# Fitting a nanobody to a mixed-polarity helical surface

A protein surface that mixes greasy and charged side chains asks a binder to cover the first kind without stranding the second away from water. The target here, an archaeal helix-turn-helix (HTH) domain-containing protein, posed that problem along a helix where isoleucine and leucine sat among lysine, glutamine and several acidic residues.

The target sequence, possibly one domain of the protein: MKLRDDCDLKKFLERLKLLEHIQKNSTCSVREIKSEFNINKSGLYRKIDEWASEGLLLKDYGCIEKHFYSHFVVRKTPQLKIELLSLYDELINLFSKKYKEIADFVKSLGTNKKKLKINVIE

The starting binder, a 112-residue nanobody: EVQLVESGGGLVQAGGSLRLSCVASGITLSGRRLAWYRQPPGNERDWVATIYRDELEYADSVKGRFTVSRDNAKNTLYLQMNSLEPEDTATYYCWDRKSNIWGQGTLVTVSS

Predicted complex (target, then binder):
């Protein structure tokens, strides 16, 4: 797996875990999400804006003063469930392929070991 | 190249029905996560409906009135819109999650 692929997996898992938290709790404060995932304020707001535009969540400011944006509430939508289902399938498929590659490699070690033993006996 | 082409938009009276089509080329729609979004005049794009394998979900504003479906043989995504309201007036877009490709949109105008 290339270094770029490892970085993509980390971003994938970060997205997955954040969205799972919102799905589980149905309604989350930005402060709660920030503290649970140790993510900087601007990065989190950018992700929330992106996810809202995708229809995964809704932002609810209520009647709170505008300069307290960190106090708005994030609510899940029905599309969030489908997003998670598709992310789970992507992850399962990735690791299923990796497991197969490892199993094939292990079998090849057994073959190489037998070849080495044959040469030594001679 | 991946292309999505919407059609079926037009002018319709409130309470009427319309069926939108999204024909895909360069990809096979079977099993893919596909969605309809809409952009009302002067507003941001809003999620409408999503299909992924056997899972269907709808925005609360369209639930019970709109139906998303897929015809794998025709490689086409559909949006059946019933009981249309003036608030449903928008340009409708189809979207493929994997490719992140959008169609050009088809305008639906619902008059009172």
């Amino acid at each position: 797996m290339k270094l770029r692929d490892d970085c993509d997996l980390k971003k994938f898992l970060e997205r997955l875990k954040l969205l799972e938290h919102i799905q589980k709790n149905s309604t989350c404060s930005v402060r709660e999400i920030k503290s649970e995932f140790n993510i900087n304020k601007s990065g989190l707001y950018r992700k929330i804006d992106e996810w809202a535009s995708e229809g995964l969540l809704l932002k609810d400011y209520g009647c709170i003063e505008k300069h307290f944006y960190s106090h708005f509430v994030v609510r899940k939508t029905p599309q969030l469930k489908i997003e998670l289902l598709s992310l789970y399938d992507e992850l399962i498929n990735l690791f299923s392929k990796k497991y197969k590659e490892i199993a094939d490699f292990v079998k090849s070690l057994g073959t190489n070991k037998k070849k080495l033993k044959i040469n030594v006996i001679e | 190249e991946v292309q999505l082409v919407e059609s079926g938009g037009g002018l319709v009276q409130a309470g009427g029905s319309l069926r939108l089509s999204c024909v895909a080329s360069g990809i096979t729609l079977s099993g893919r996560r596909l969605a309809w979004y809409r952009q009302p005049p002067g507003n941001e794009r809003d999620w409408v409906a999503t299909i992924y394998r056997d899972e269907l979900e709808y925005a609360d504003s369209v639930k019970g009135r709109f139906t998303v479906s897929r015809d794998n043989a025709k490689n086409t995504l559909y949006l059946q819109m019933n009981s249309l309201e003036p608030e449903d007036t928008a340009t409708y877009y189809c979207w493929d999650r994997k490719s992140n490709i959008w169609g050009q949109g088809t305008l639906v105008t619902v008059s009172s």

No binding was measured; every structure was predicted, and every outcome was inferred from those predictions. Residues are numbered sequentially along each chain, not by an antibody scheme. At each step, a script edited the best design so far, called the parent sequence, and the variant was compared with it.

## The binding loops against the target helix

The first step combined R33H in CDR1 with Y52Q in CDR2, and was predicted to destabilize the complex severely. The binder's Arg33 had rested on the target's Ile82 and Glu83, forming a salt bridge with the latter. Its Tyr52 had covered Ile82, Leu85 and Ser86 and hydrogen-bonded to Asp89. The variant had no reliable placement on the target. Losing both a charge pair and a broad ring could explain that, but the two effects could not be separated.

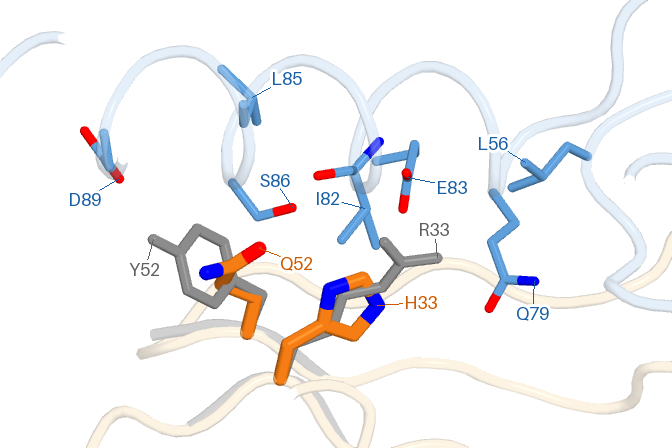
R33H and Y52Q laid onto the parent's pose near the target's Ile82, Glu83, Leu85 and Asp89, with old side chains gray, new ones orange and target residues blue. These views use one predicted model apiece and draw its polar contacts as dashes; the text goes by what most predictions agree on, which may be fewer bonds.

Next came R53V with E57I, both in CDR2, which were expected to reduce affinity. Each removed a salt bridge: binder Arg53 had paired with target Asp89, and binder Glu57 with target Lys81. Val53 found no lasting partner, while Ile57 lay against the target's Pro78, Gln79 and Ile82. The nanobody's framework also suffered, as Tyr37 lost its hold on target Glu54 and Trp47 lost its hydrogen bond to Gln79. Hydrocarbon apparently made a poor substitute for this pair of complementary charges.

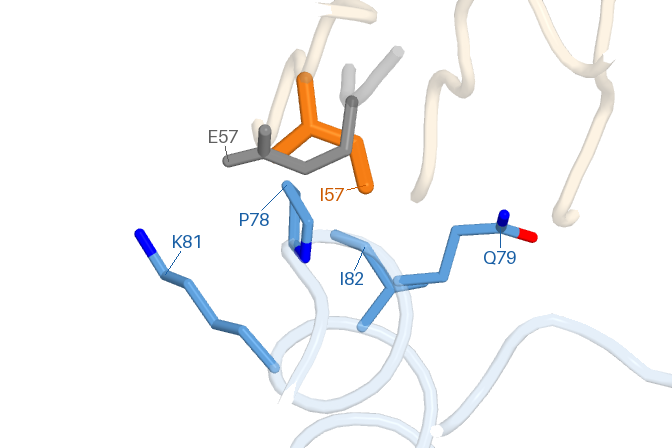
E57I beside the target's Pro78, Gln79, Lys81 and Ile82.

The third step tried Y58R alone, and a steep drop in affinity was expected. Tyr58, in the binder's CDR2, had only grazed the target's Pro78, yet the arginine variant could not be placed with confidence. So faint a contact did not explain so large an effect.

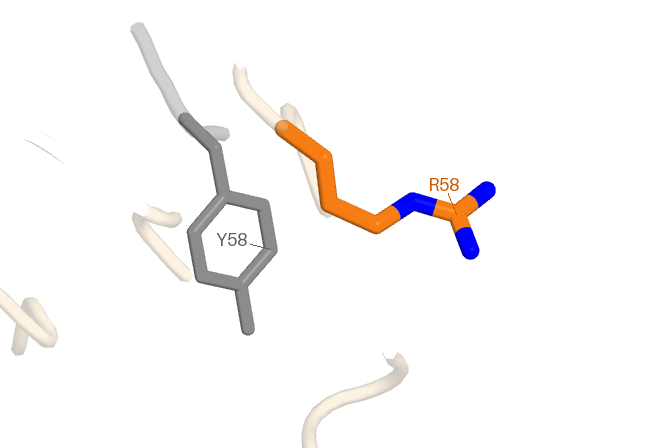
Y58R, with no target residue near enough to be drawn.

Pairing T50I with Y58S was predicted to destabilize the complex. The binder's Thr50, in CDR2, had hydrogen-bonded to target Gln79 and leaned on Ile82. Isoleucine kept the Ile82 contact but had no hydroxyl for the bond, and Ser58 made no consistent contact. Binder Arg97 gained a salt bridge to target Glu54, among other shifts, while Tyr37 let go of that residue. The missing hydroxyl was a plausible cause, though it was not tested separately.

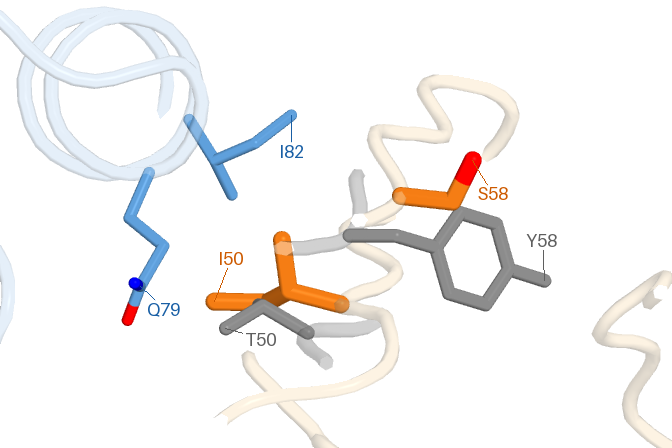
T50I and Y58S, with the target's Gln79 and Ile82.

Y52D together with R97T was expected to reduce affinity sharply. Binder Arg97, in CDR3, had formed a salt bridge with target Glu83, despite lying near the like-charged Arg15. Threonine could not supply that bridge, and aspartate at 52 replaced a ring with a negative charge in a position that had faced the target's acidic Asp89. No dependable binding arrangement emerged, and either edit might have been responsible.

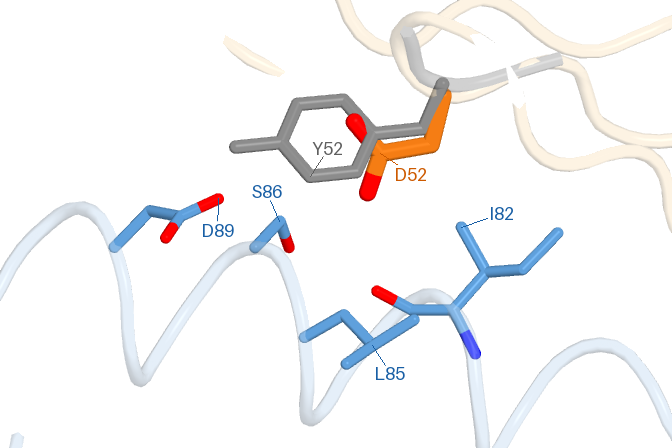
Y52D laid onto the parent's pose, beside the target's Ile82, Leu85, Ser86 and Asp89.

## CDR2 and the edge of the interface

With Y52L and L56I, the complex was predicted to be less stable. The binder's Leu52 still touched target Leu85 and Ser86, but lacked the tyrosine's contacts with Ile82 and Asp89. Ile56 gave up the binder's faint touch on Ile82, and the framework's Tyr37 contacts and Trp47 hydrogen bond disappeared. Leucine may have been greasy enough for this patch without having the reach of a ring.

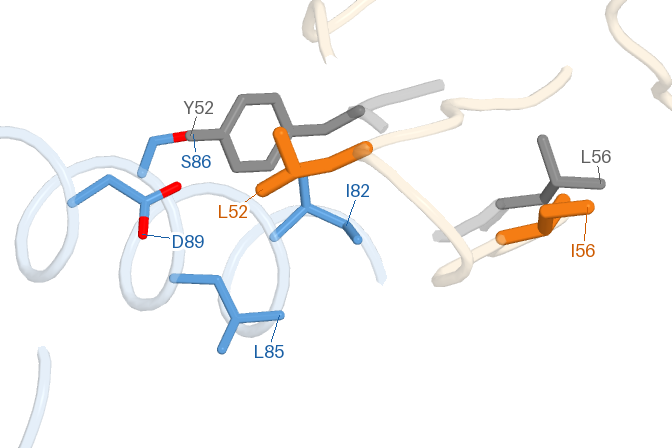
Y52L and L56I, with the target's Ile82, Leu85, Ser86 and Asp89.

The seventh step joined Y52N to E57D and was predicted to destabilize the complex greatly. Asparagine offered little surface to cover the target's Ile82 and Leu85. Aspartate kept the charge of binder Glu57 but was one carbon shorter, which could have hindered its reach to target Lys81. These remained chemical guesses, because the model settled on no convincing pose.

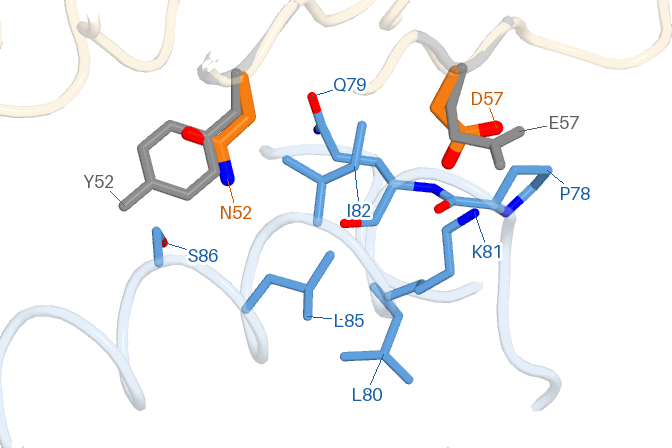
E57D and Y52N laid onto the parent's pose, near the target's Pro78, Lys81, Ile82 and Leu85.

L56K combined with Y58R was expected to enhance affinity, and this variant became the parent sequence. The binder's Lys56 only brushed target Ile82, and Arg58 only brushed Pro78, just as their predecessors had. Since Y58R alone had fared so poorly, Lys56 evidently changed how the arginine was tolerated, although L56K was never tried by itself. The contacts did not reveal why the pair worked.

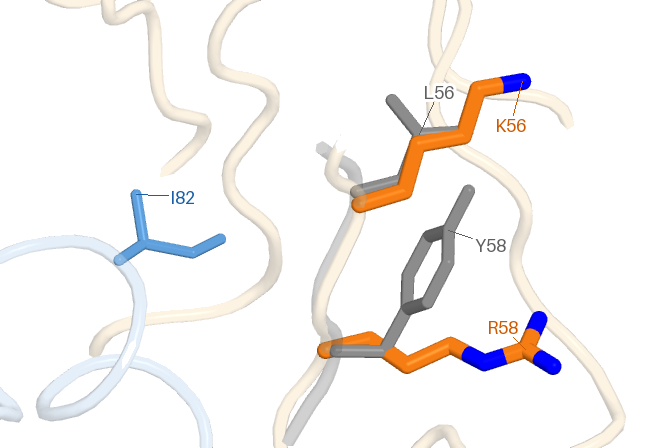
Y58R and L56K, with the target's Ile82.

## Around the target's Glu83, Ser86 and Asp89

The ninth step introduced R33P and R58K, which together were expected to reduce affinity. In the parent sequence, binder Arg33 now hydrogen-bonded to target Ser86 as well as engaging Ile82 and Glu83. Proline, with no side-chain donor, kept only a glancing contact with Ser86. Binder Arg97 also exchanged a salt bridge to target Glu90 for one to Glu54. Lys58 skimmed Pro78 as arginine had, making position 33 the likelier, though unproven, source of the loss.

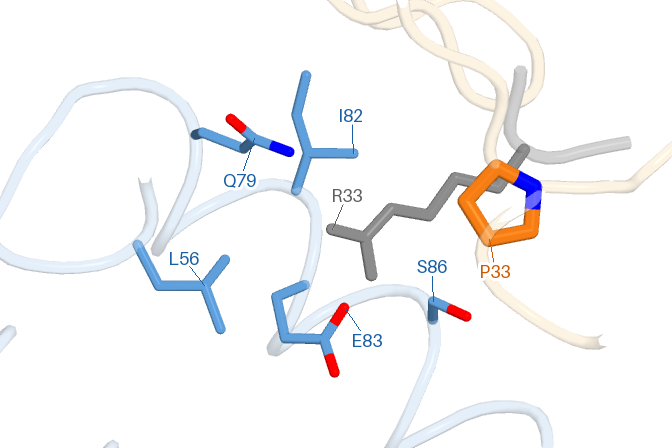
R33P near the target's Gln79, Ile82, Glu83 and Ser86.

On its own, R33Q was predicted to stabilize the complex, and it was carried forward. The binder's Gln33 stayed against target Ile82, kept the hydrogen bond to Ser86 and replaced the Glu83 salt bridge with a hydrogen bond. Binder Arg97 meanwhile settled against Glu83 and Ser86. Position 33 therefore did not need a positive charge. A neutral, flexible donor may have served the same partners while leaving more room for Arg97.

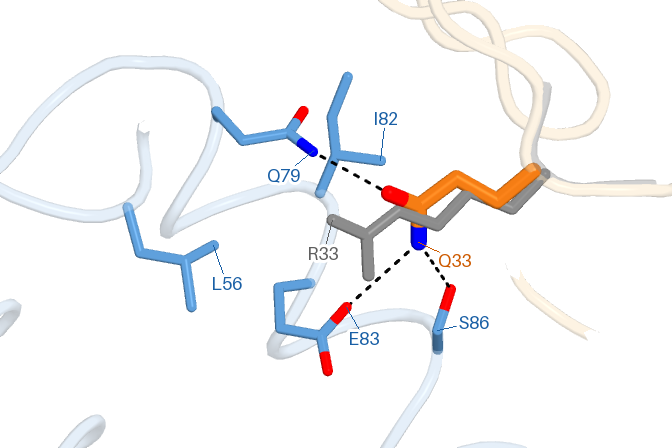
R33Q near the target's Gln79, Ile82, Glu83 and Ser86.

Y52D then returned as a single edit, and was expected to reduce affinity drastically. With the binder's ring gone from the target's Ile82, Leu85 and Ser86, the variant had no trustworthy pose. This time aspartate alone was enough, probably because it both uncovered a greasy patch and replaced a hydrogen-bond donor to Asp89 with a repelling charge.

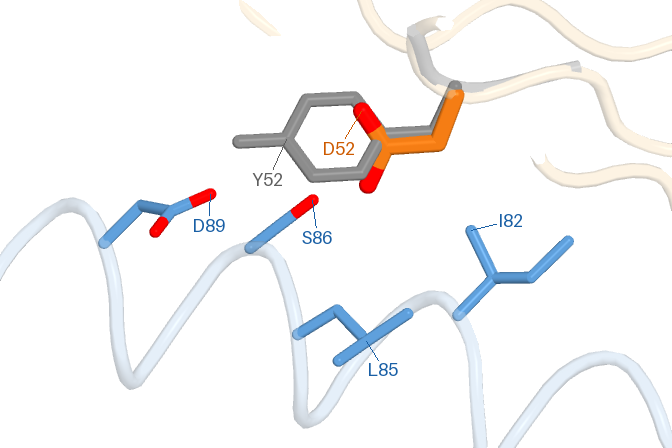
Y52D laid onto the parent's pose, beside the target's Ile82, Leu85, Ser86 and Asp89.

For R97Y, the prediction was a strongly destabilized complex. The binder's Arg97 had bridged both Glu83 and Glu90 on the target and rested on Ser86. Tyrosine retained only Glu83, through packing and a hydrogen bond. Neither an end to the like-charge pairing with target Arg15 nor a new contact between binder Tyr52 and Asp89 compensated. This acidic pocket seemed to call for a long, positive side chain.

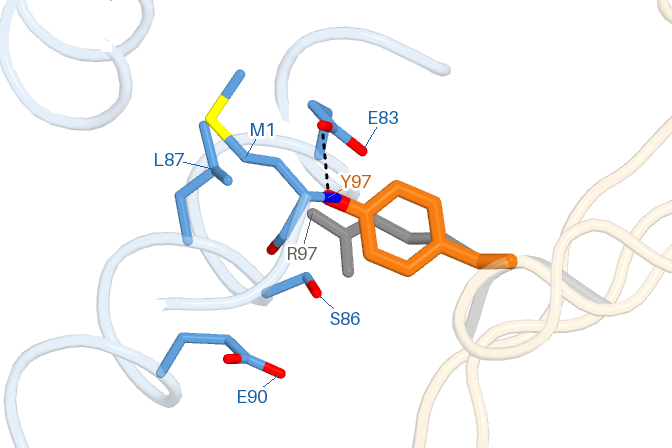
R97Y among the target's Glu83, Ser86, Leu87 and Glu90.

The thirteenth step, R53M with R97T, was expected to reduce affinity by a wide margin. It removed the binder's charged partners for target Asp89, Glu83 and Glu90 at once, and the nanobody could no longer be positioned reliably. That agreed with the other arginine replacements at these positions, without showing how much the methionine contributed.

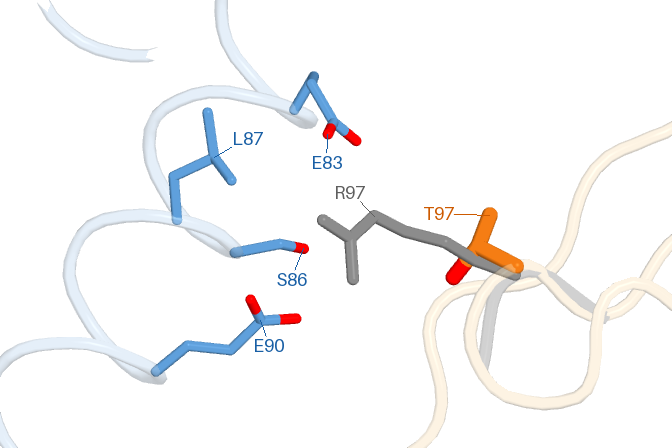
R97T laid onto the parent's pose, near the target's Glu83, Ser86, Leu87 and Glu90.

## Side-chain size beside the target's Gln79 and Leu85

T50S and Y52F, made together, were predicted to stabilize the complex and entered the parent sequence. The binder's Ser50 preserved both the hydrogen bond to target Gln79 and the contact with Ile82. Phe52 lay across Leu85, Ser86 and Asp89, without the tyrosine's Asp89 hydrogen bond or its Ile82 contact. That bond was thus dispensable here. Each edit trimmed a side chain while keeping its hydroxyl or its ring, perhaps easing the fit, but neither could be credited individually.

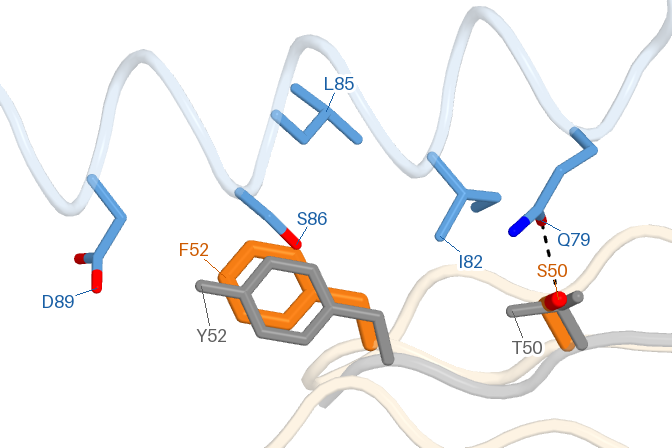
Y52F and T50S, with the target's Gln79, Ile82, Leu85, Ser86 and Asp89.

A large loss of affinity was expected from S50L. The binder's Leu50 pressed on target Gln79 and Ile82 but could not hydrogen-bond. Binder Gln33 also lost a hydrogen bond it had been making to Gln79, and Tyr37 came away from target Glu54. As with isoleucine earlier, a bulkier nonpolar residue seemed to leave Gln79 short of partners and disturb the neighboring framework.

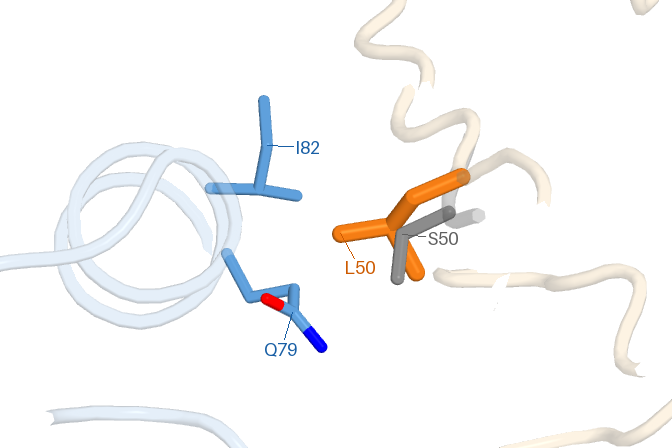
S50L beside the target's Gln79 and Ile82.

F52W with R58V was predicted to destabilize the complex substantially. The binder's Trp52 touched the same target residues as phenylalanine, Leu85, Ser86 and Asp89, and Val58 still grazed Pro78. The only contact lost was between binder Arg97 and Ser86, too little to explain the result. The larger ring or the removal of Arg58 could each have mattered.

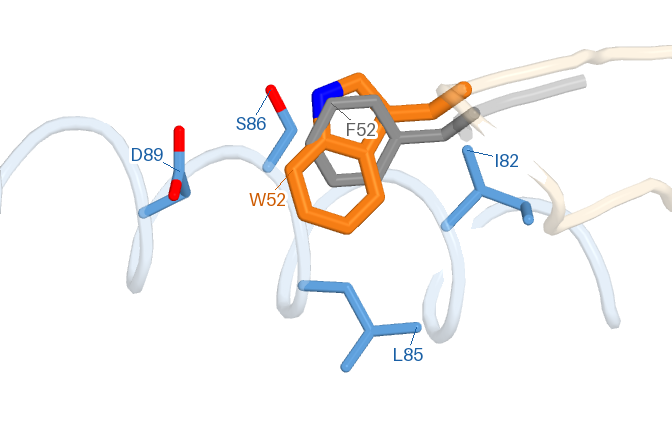
F52W beside the target's Ile82, Leu85, Ser86 and Asp89.

## The interface as a whole

The best design came from the fourteenth step and carried R33Q, T50S, Y52F, L56K and Y58R. It was predicted to form a much more stable complex than the starting nanobody, although confidence in its modelled interface was only moderate.

Its sequence: EVQLVESGGGLVQAGGSLRLSCVASGITLSGRQLAWYRQPPGNERDWVASIFRDEKERADSVKGRFTVSRDNAKNTLYLQMNSLEPEDTATYYCWDRKSNIWGQGTLVTVSS

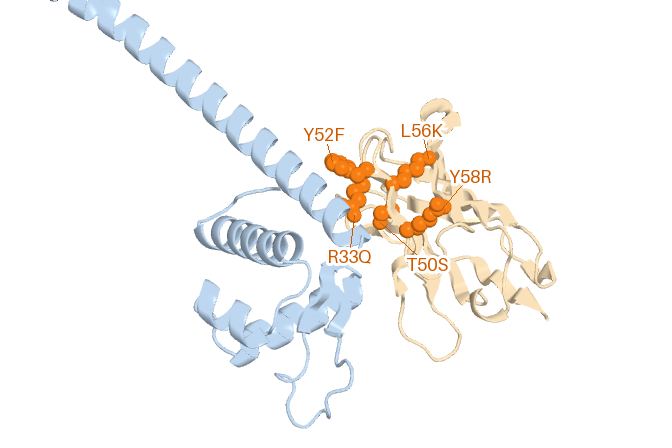
The final complex, with the target pale blue, the binder pale orange and side chains that differ from the start as orange spheres.

Against this target, the predictions favored a modest aromatic contact surrounded by matched polar groups. At binder position 52, that meant phenylalanine or tyrosine over the target's Leu85 and Ser86. Position 50 suited a small hydroxyl residue facing Gln79, and position 33 suited glutamine, which reached Gln79, Glu83 and Ser86 while resting on Ile82.

The favored designs also kept their charge pairs: binder Arg97 with target Glu83 and Glu90, Arg53 with Asp89, and Glu55 and Glu57 with Lys81. In the framework, Tyr37 held the backbone of target Glu54 and Trp47 lay on Pro78 and Gln79. Lys56 and Arg58 were favored as a pair, for reasons the contacts left open.

The predictions argued most directly against aspartate at 52, leucine at 50 and tyrosine at 97. From combined edits, they also suggested avoiding other small polar residues or tryptophan at 52, proline at 33, and any exchange of the salt-bridging residues at 53, 57 and 97 for uncharged ones.